User: The target is the ribonuclease P protein component from a Flavobacteriales bacterium.
Target sequence: MELNYVFPKSEKLTHQKLFDVLFKTGNRAFQYPVLAIWSYADLQHDVRAQIGFSAPKKHFKKAHDRNRIKRWIRESYRTQSGDLKNTLLQKNKQIVIHFITVKNDNISFDLIQPKIKLLLNEITEQVMNAE
Starting binder sequence: NKRKKTKKELDDAADFMDRLLVFMEMLKQFQREFGKEFGITPAMVERTIAFLKTLNVDQLDDYFLAFRPIYEYHMRKAAQ

Predicted complex (target, then binder):
């Protein structure tokens, strides 16, 4: 059961919910070429945050770049999410984050990693300032 | 829900939404950063977004690819 989960498992349903979150809550951060949309959720165990990813399939099909970028975002999140998770713990909150990426001619891990850091910092500030 | 969608139709809808969501953020950011310099108002951006929502995925991609180099040039120049 995914009570209060904003991001449905289906990719198509996820996009409708992402649109609603973006325009109803403003829970978003943007560091071109990556957009993050986040929402509070009820997660199991001591999970503070859960992530998802999407990108246009047509754009990335030919180069296998889509799966590579997804792995870079996951690794960047894994190594850089500590401050966010500590803030969520202190506030007794849980979130889901959905990352959306478009093709960029210069996409590399060296581009993605600092972008994810900035996005996580922005989300952390938004969680800290929520009263 | 009225009829079963093909795999292509489902893939096109997902690609459309991913592209549109990022494109909207790029337009809003561009207006905030450069709107006064180019005479672009928030209302113009909202009308542009409303227009983009009427397109199919290939048309949306054409507009995105036309805008992307302009956006990237000005964002890169401003970061220097």
């Amino acid at each position: 059961m995914e009570l209060n989960y904003v991001f449905p498992k289906s990719e198509k349903l996820t996009h409708q919910k992402l649109f609603d979150v973006l325009f109803k809550t403003g829970n978003r951060a943007f560091q071109y070429p990556v957009l993050a949309i986040w929402s509070y959720a009820d997660l199991q165990h001591d999970v503070r945050a859960q992530i998802g990813f999407s990108a246009p399939k047509k754009h990335f099909k030919k180069a296998h770049d889509r799966n590579r970028i997804k792995r870079w975002i996951r690794e960047s999140y894994r190594t850089q999410s500590g401050d966010l998770k500590n803030t969520l713990l202190q506030k007794n909150k849980q979130i889901v984050i959905h990352f959306i990426t478009v093709k960029n001619d210069n996409i590399s891990f060296d581009l993605i990693q600092p972008k994810i850091k900035l996005l996580l910092n922005e989300i952390t500030e938004q969680v800290m300032n929520a009263e | 829900n009225k009829r079963k969608k093909t795999k292509k139709e489902l893939d096109d809808a997902a690609d459309f939404m991913d592209r549109l969501l990022v494109f909207m953020e790029m337009l809003k950011q561009f207006q905030r950063e450069f709107g006064k310099e180019f005479g672009i108002t928030p209302a113009m951006v909202e009308r542009t977004i409303a227009f983009l929502k009427t397109l199919n995925v290939d048309q949306l991609d054409d507009y995105f690819l036309a805008f992307r180099p302009i956006y990237e040039y000005h964002m890169r120049k401003a970061a220097q």
Every structure and every effect on binding discussed here is computed, taken from a structure prediction model's scoring of the interface, not measured. The first design is F64M, on the binder's helix 3. How does it compare with the starting binder?

Expert: Predicted affinity is much lower, so the starting binder remains the incumbent. There, the binder's F64 packs against H59 and V102 of the target. With M64 the model no longer settles on a trustworthy placement, so no replacement contacts can be read. Methionine is also nonpolar, but it lacks the aromatic ring. A plausible inference is that this spot beside H59 and V102 depends on that flat, rigid group.

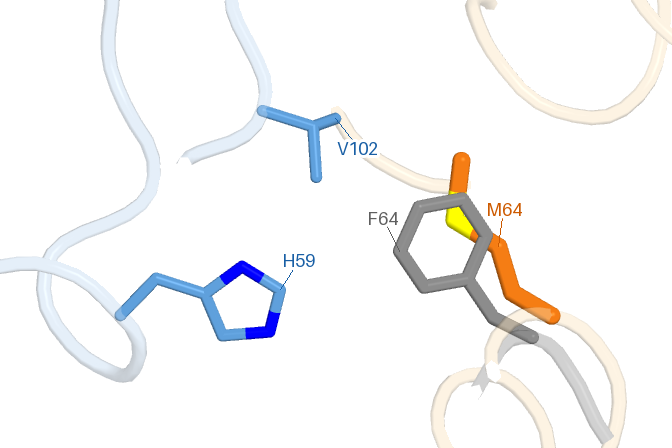
F64M in close-up, with the old side chain in gray, the new one in orange and target residues H59 and V102 in blue. Each close-up shows one of several predicted models, with close polar atoms joined by dashes; only those that persist from model to model count as bonds in the text.

User: Next is M24E, on helix 1 of the binder. It trades a nonpolar side chain for an acidic one. What does that do?

Expert: Predicted binding is stronger, and M24E is carried forward into a new incumbent. M24 had packed on two target phenylalanines, F19 and F23. E24 gives up both and forms a salt bridge with the target's R28 instead. Nearby, the binder's L21 picks up packing on F23, while M17 loses its contacts with H15 and F19. The likely reason for the gain is charge: an acid facing a basic arginine may be worth more here than the greasy contact it replaces.

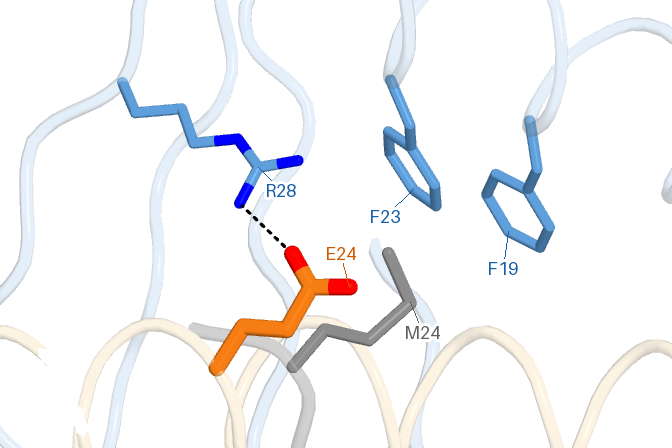
M24E in close-up, with target residues F19, F23 and R28.

User: With E24 in place, the next substitution is E72Q, on helix 3. The two side chains are nearly the same size, but glutamine carries no charge. Is that tolerated?

Expert: No, there is a large predicted loss, and the incumbent keeps E72. That glutamate hydrogen-bonds to the target's Y32 and packs on it. With Q72 the model has no reliable placement for the binder. Because glutamine can also hydrogen-bond, the missing negative charge is the natural suspect. Still, the contacts seen in this incumbent show no charged partner for E72, so they don't fully explain the result.

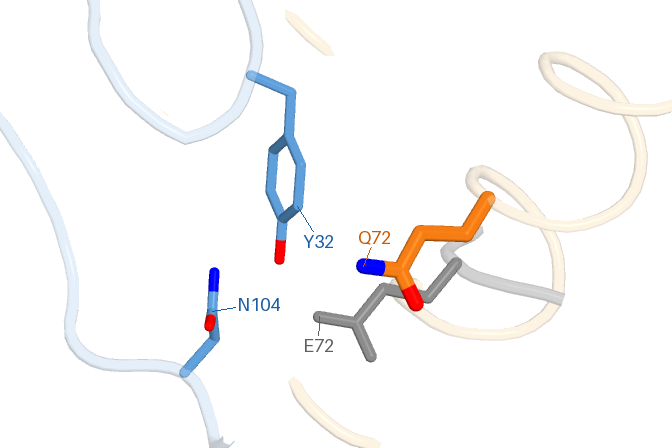
E72Q in close-up, with target residues Y32 and N104.

User: Then E25R, back on helix 1, which reverses a charge. How does it fare?

Expert: Predicted affinity falls sharply, and the incumbent stays as it was. E25 does two jobs there: it makes a salt bridge with the target's R28, and it packs along R28, F30 and L35. R25 leaves the model without a dependable pose. The simplest inference is repulsion, since the substitution sets a positive side chain where the target already presents one.

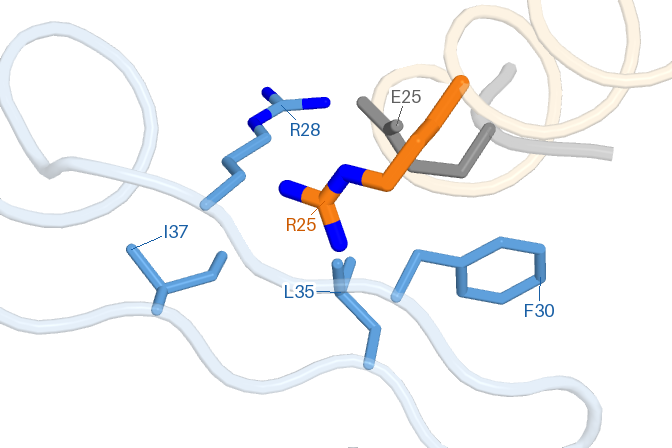
E25R laid onto the earlier design's pose, with target residues R28, F30, L35 and I37.

User: The next design is D61N, on helix 3. It also removes a charge with little change in size. Does it behave like E72Q?

Expert: It goes the other way: predicted affinity is higher, and N61 joins E24 in the new incumbent. Before the substitution, D61 hydrogen-bonds to the target's H59. Afterward, N61 is seen packing on H59 instead. That exchange is too small to account for the gain, so the contacts leave the reason open. What the result does show is that an acid isn't favored at every position on this binder.

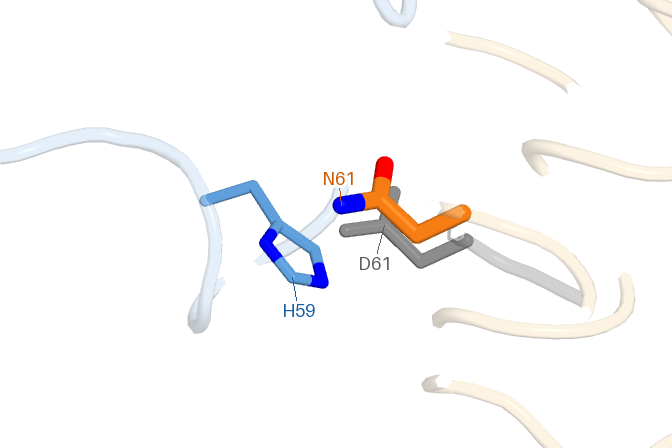
D61N in close-up, with target residue H59.

User: Position 72 comes up again with E72L, this time replacing the acid with a nonpolar side chain. What is the outcome?

Expert: Predicted binding is weaker, and E72 stays in the incumbent. In this version of the binder, E72 hydrogen-bonds to Y32, packs on it, and also forms a salt bridge with the target's K103. L72 keeps only the packing on Y32. Two contacts appear elsewhere, R19 hydrogen-bonding to H59 and L21 packing on I100, but they don't make up the difference. The loss fits a position where polar and charged contacts matter as well as bulk.

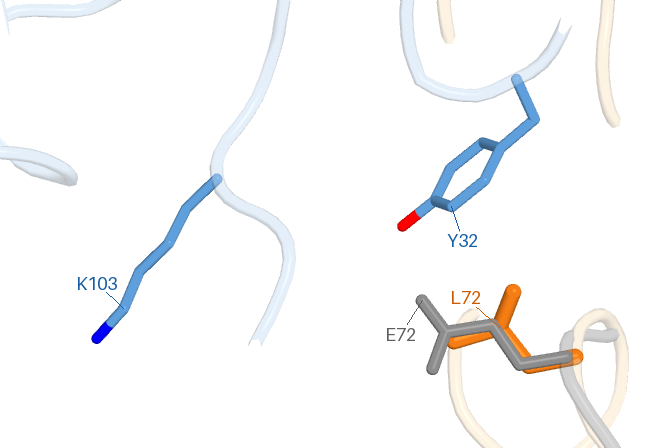
E72L in close-up, with target residues Y32 and K103.

User: What about E24M? It puts the original methionine back, now alongside N61.

Expert: The predicted loss is large, and E24 is retained. Its salt bridge to the target's R28 disappears, and M24 finds no steady contact with the target in exchange. R19 gains a hydrogen bond to H59, which evidently isn't enough to compensate. This agrees with the earlier M24E result: in both backgrounds, the predictions prefer the acid at this position.

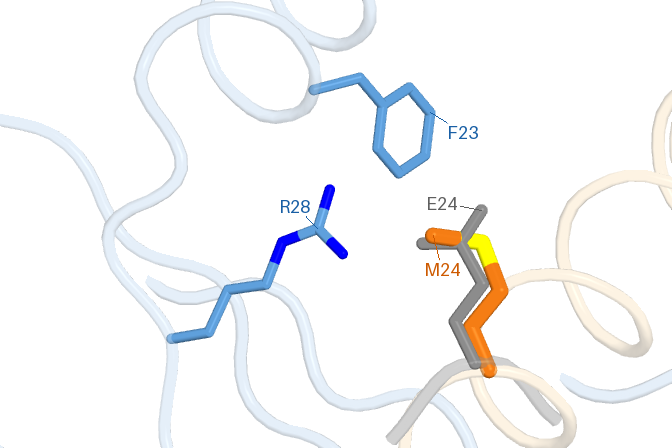
E24M in close-up, with target residues F23 and R28.

User: The next substitution is M17I, also on helix 1, one nonpolar side chain for another. Does the shape matter?

Expert: Hardly at all. Predicted affinity is about the same, so the incumbent is kept. M17 packs on the target's F23, whereas I17 packs on the neighboring F19, and R19 again picks up a hydrogen bond to H59. One nonpolar contact with a phenylalanine stands in for another, which is a reasonable explanation for the lack of change.

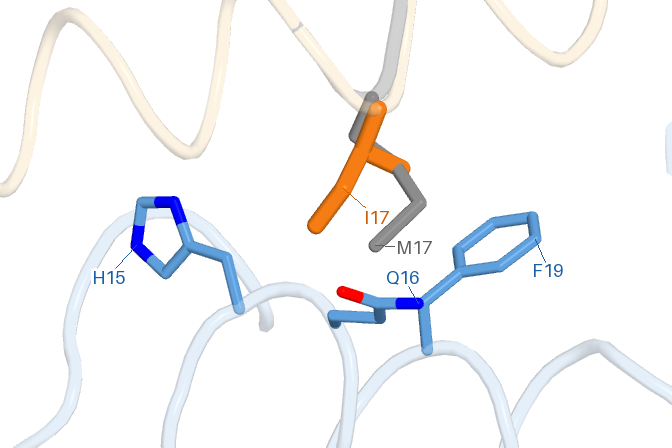
M17I, with the old binder laid onto the new pose and target residues H15, Q16 and F19 shown.

User: Position 72 returns with E72F. An aromatic ring could in principle stack near Y32. What does the model predict?

Expert: Much weaker binding, with no pose that can be relied on. The incumbent's E72 therefore stays, along with its hydrogen bond to Y32 and its salt bridge to K103. Phenylalanine can offer neither of those, and its extra bulk doesn't rescue the design. As with leucine, the inference is that a nonpolar side chain can't replace the glutamate's polar role here.

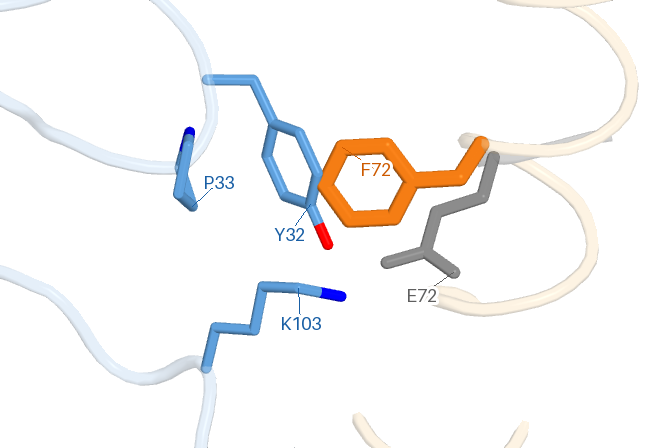
E72F laid onto the earlier design's pose, with target residues Y32, P33 and K103.

User: Now E24Q. It keeps nearly the size of glutamate but drops the charge. Is a polar side chain enough at 24?

Expert: It isn't: predicted affinity is far lower, and E24 remains. The salt bridge to the target's R28 is gone, and Q24 makes only marginal contact with that arginine. R19 gains a hydrogen bond to H59, as it did with M24, without offsetting the loss. Since glutamine so closely matches glutamate in size, this design points to the negative charge itself as what matters beside R28.

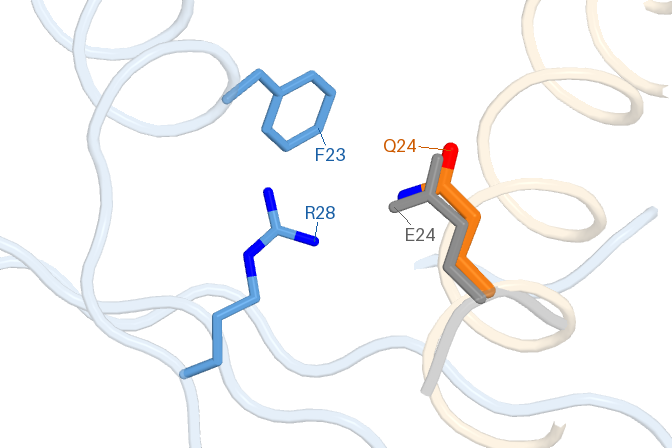
E24Q in close-up, with target residues F23 and R28.

User: The next design is R68E, a charge reversal on helix 3. How does it compare?

Expert: There is a large predicted loss, so R68 stays. The puzzle is that R68 has only slight contact with the target, grazing Y32, V102, K103, N104 and D105, while E68 gains a hydrogen bond to Y32. The listed contacts therefore don't explain the drop. Bringing a negative charge near the target's D105 may contribute, but K103 is close by too, so that remains a tentative reading.

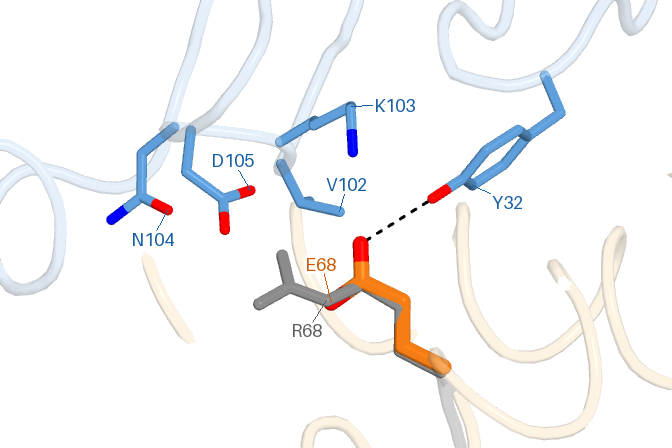
R68E in close-up, with target residues Y32, V102, K103, N104 and D105.

User: Moving to position 18 on helix 1, the substitution is D18Q. It keeps a polar group but loses the acid. What happens?

Expert: Predicted binding is much weaker, and the incumbent is unchanged. D18 hydrogen-bonds to the target's S54 and packs on P56 and I100. Once Q18 is in place, the model can't position the binder with confidence. Glutamine is able to hydrogen-bond, so the loss of negative charge is the likelier cause, although glutamine is also longer than aspartate.

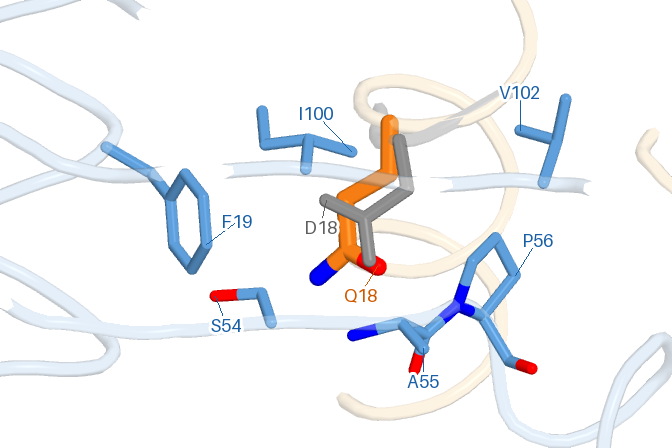
D18Q in close-up, with target residues F19, S54, A55, P56, I100 and V102.

User: The same position is then changed to phenylalanine, D18F. Can more packing make up for the lost acid?

Expert: Not according to the model, which gives a large predicted loss. D18 is kept. F18 does touch more of the target, packing on F23, S54, A55, P56 and I100, and R19 gains a hydrogen bond to H59. But D18's hydrogen bond to S54 is lost, and V22 no longer packs on I100. Greater contact doesn't mean better predicted affinity here, which suggests that this position needs the acid more than it needs bulk.

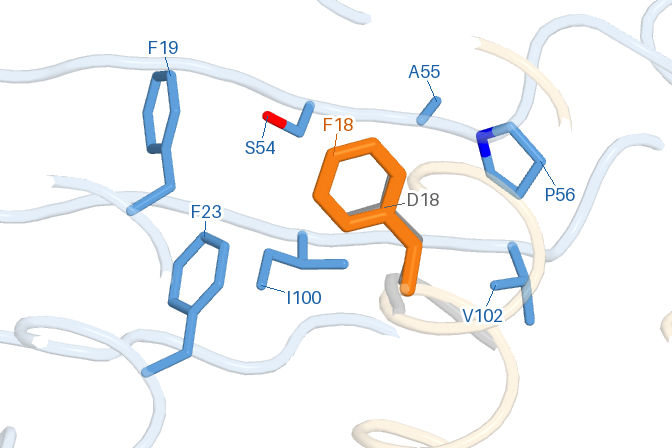
D18F in close-up, with target residues F19, F23, S54, A55, P56, I100 and V102.

User: One helical turn earlier is D15N, a near match in size without the charge. Is it accepted?

Expert: No, predicted affinity drops by a large margin and D15 stays. Its side chain hydrogen-bonds to the backbone of the target's K57 and K58, and it packs on P56 and K57. N15 comes with no pose worth interpreting. Because asparagine is so similar in size, the inference falls on charge: an acid suits a loop bearing two lysines better than a neutral side chain does.

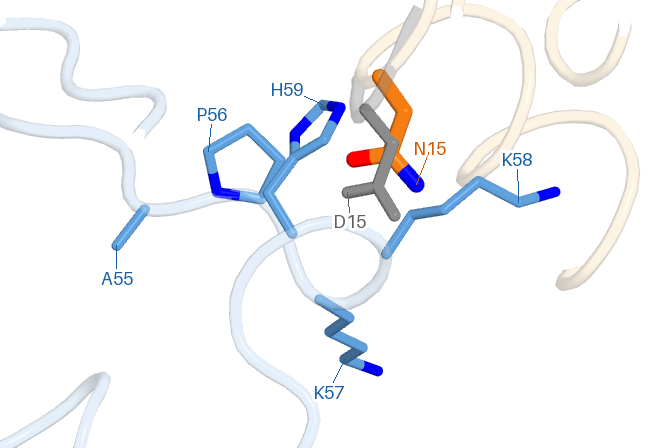
D15N in close-up, with target residues A55, P56, K57, K58 and H59.

User: Next comes R19I, still on helix 1. It exchanges a long, positively charged side chain for a compact nonpolar one. What is the effect?

Expert: A large predicted gain. I19 is carried forward, and the incumbent now has E24, N61 and I19. Both side chains pack on the same target residues, P56 and H59, so the partners don't change but the chemistry does. Two contacts also appear nearby, L21 on I100 and V57 on K58. The probable reason is that a nonpolar side chain suits this packing surface better than a charged one, which had no acidic partner here.

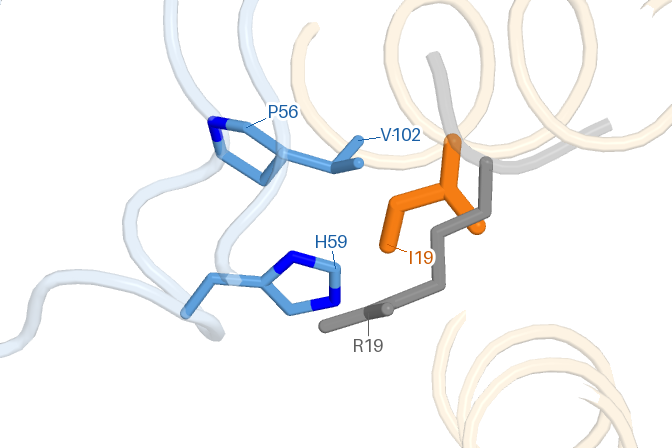
R19I in close-up, with target residues P56, H59 and V102.

User: With I19 in place, the next design is K53V, on helix 2. Does it matter?

Expert: Predicted affinity is essentially unchanged, and the incumbent keeps K53. The lysine has no steady contact with the target, and V53 only grazes H15 and Q16. M17 gains some packing on the target's L18. With so little contact before or after, a neutral result is unsurprising.

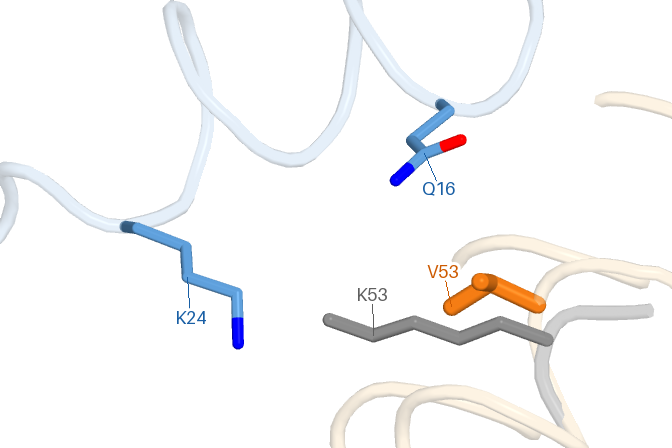
K53V in close-up, with target residues Q16 and K24.

User: Then D18E, which retains the acid at 18 but makes it longer. How does that compare with the other changes there?

Expert: This one is tolerated, with predicted affinity about level, so the incumbent still carries D18. E18 keeps the hydrogen bond to S54 and the packing on P56 and I100, and it adds A55. L21, meanwhile, loses its packing on I100. Set beside the large predicted losses for Q18 and F18, this supports the idea that the negative charge matters more than the exact length.

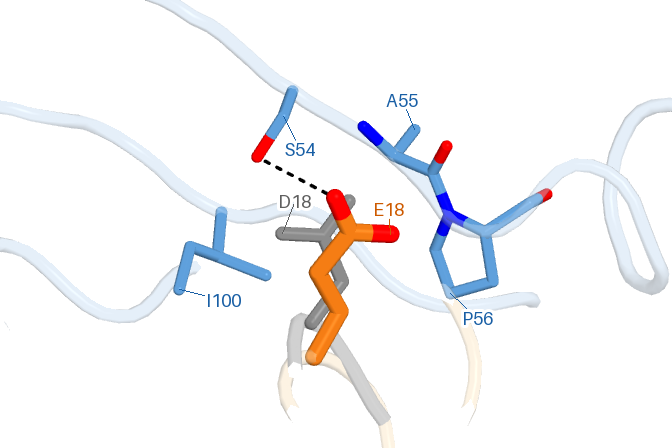
D18E in close-up, with target residues S54, A55, P56 and I100.

User: And E25D, the reverse case, where the acid becomes shorter?

Expert: Again there is no real predicted change, and E25 stays. D25 holds the salt bridge to the target's R28 and the packing on F30, but gives up packing on R28 and L35. L21 gains a hydrogen bond to R28 through its own backbone, and the binder's K28 no longer sits close to R28. Keeping the salt bridge probably explains why the shorter acid is tolerated where arginine was not.

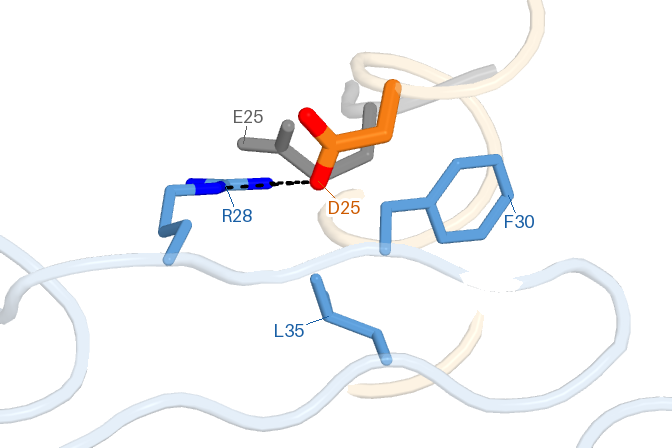
E25D in close-up, with target residues R28, F30 and L35.

User: Which design is the best overall, and how does it differ from the starting binder?

Expert: The best is the incumbent with M24E + D61N + R19I. Its predicted affinity is far higher than the starting binder's, and its modelled interface is confident. Whether it binds in reality is unknown.
Final binder sequence: NKRKKTKKELDDAADFMDILLVFEEMLKQFQREFGKEFGITPAMVERTIAFLKTLNVDQLNDYFLAFRPIYEYHMRKAAQ

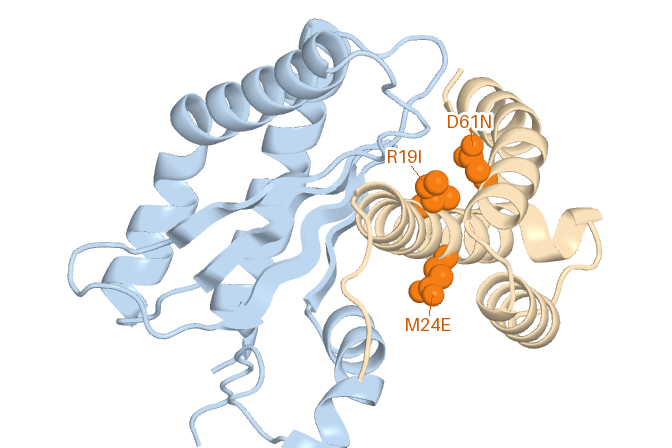
The whole final complex, with the target in pale blue, the binder in pale orange and the side chains that differ from the start, E24, N61 and I19, as orange spheres.

User: So what does this target want from a binder?

Expert: Above all, the predictions favor well-placed acids on helix 1. Positions 24 and 25 face the target's R28. At 24, glutamate beats both methionine and glutamine; at 25, glutamate and aspartate do equally well, while arginine is heavily penalized. Position 18, beside S54, P56 and I100, accepts either acid but not glutamine or phenylalanine. Position 15, at the K57 and K58 loop, favors aspartate over asparagine, the only alternative tried.

On helix 3, glutamate at 72 is preferred over glutamine, leucine and phenylalanine next to Y32, though its charged partner varies between models. Arginine is favored over glutamate at 68, for reasons the contacts leave unclear.

Nonpolar side chains belong in particular places. Isoleucine is favored over arginine at 19, against P56 and H59, and phenylalanine over methionine at 64, against H59 and V102. Positions 17 and 53 look permissive to the swaps tried. V22, M26 and Y71 also pack on the target in the final model, but they were never varied, so their importance is untested.

What to avoid, then, is adding positive charge opposite R28, neutralizing the acids at 15, 18, 24, 25 or 72, or assuming that more packing will compensate. Nor should acids be added everywhere: at 61, asparagine is favored over aspartate.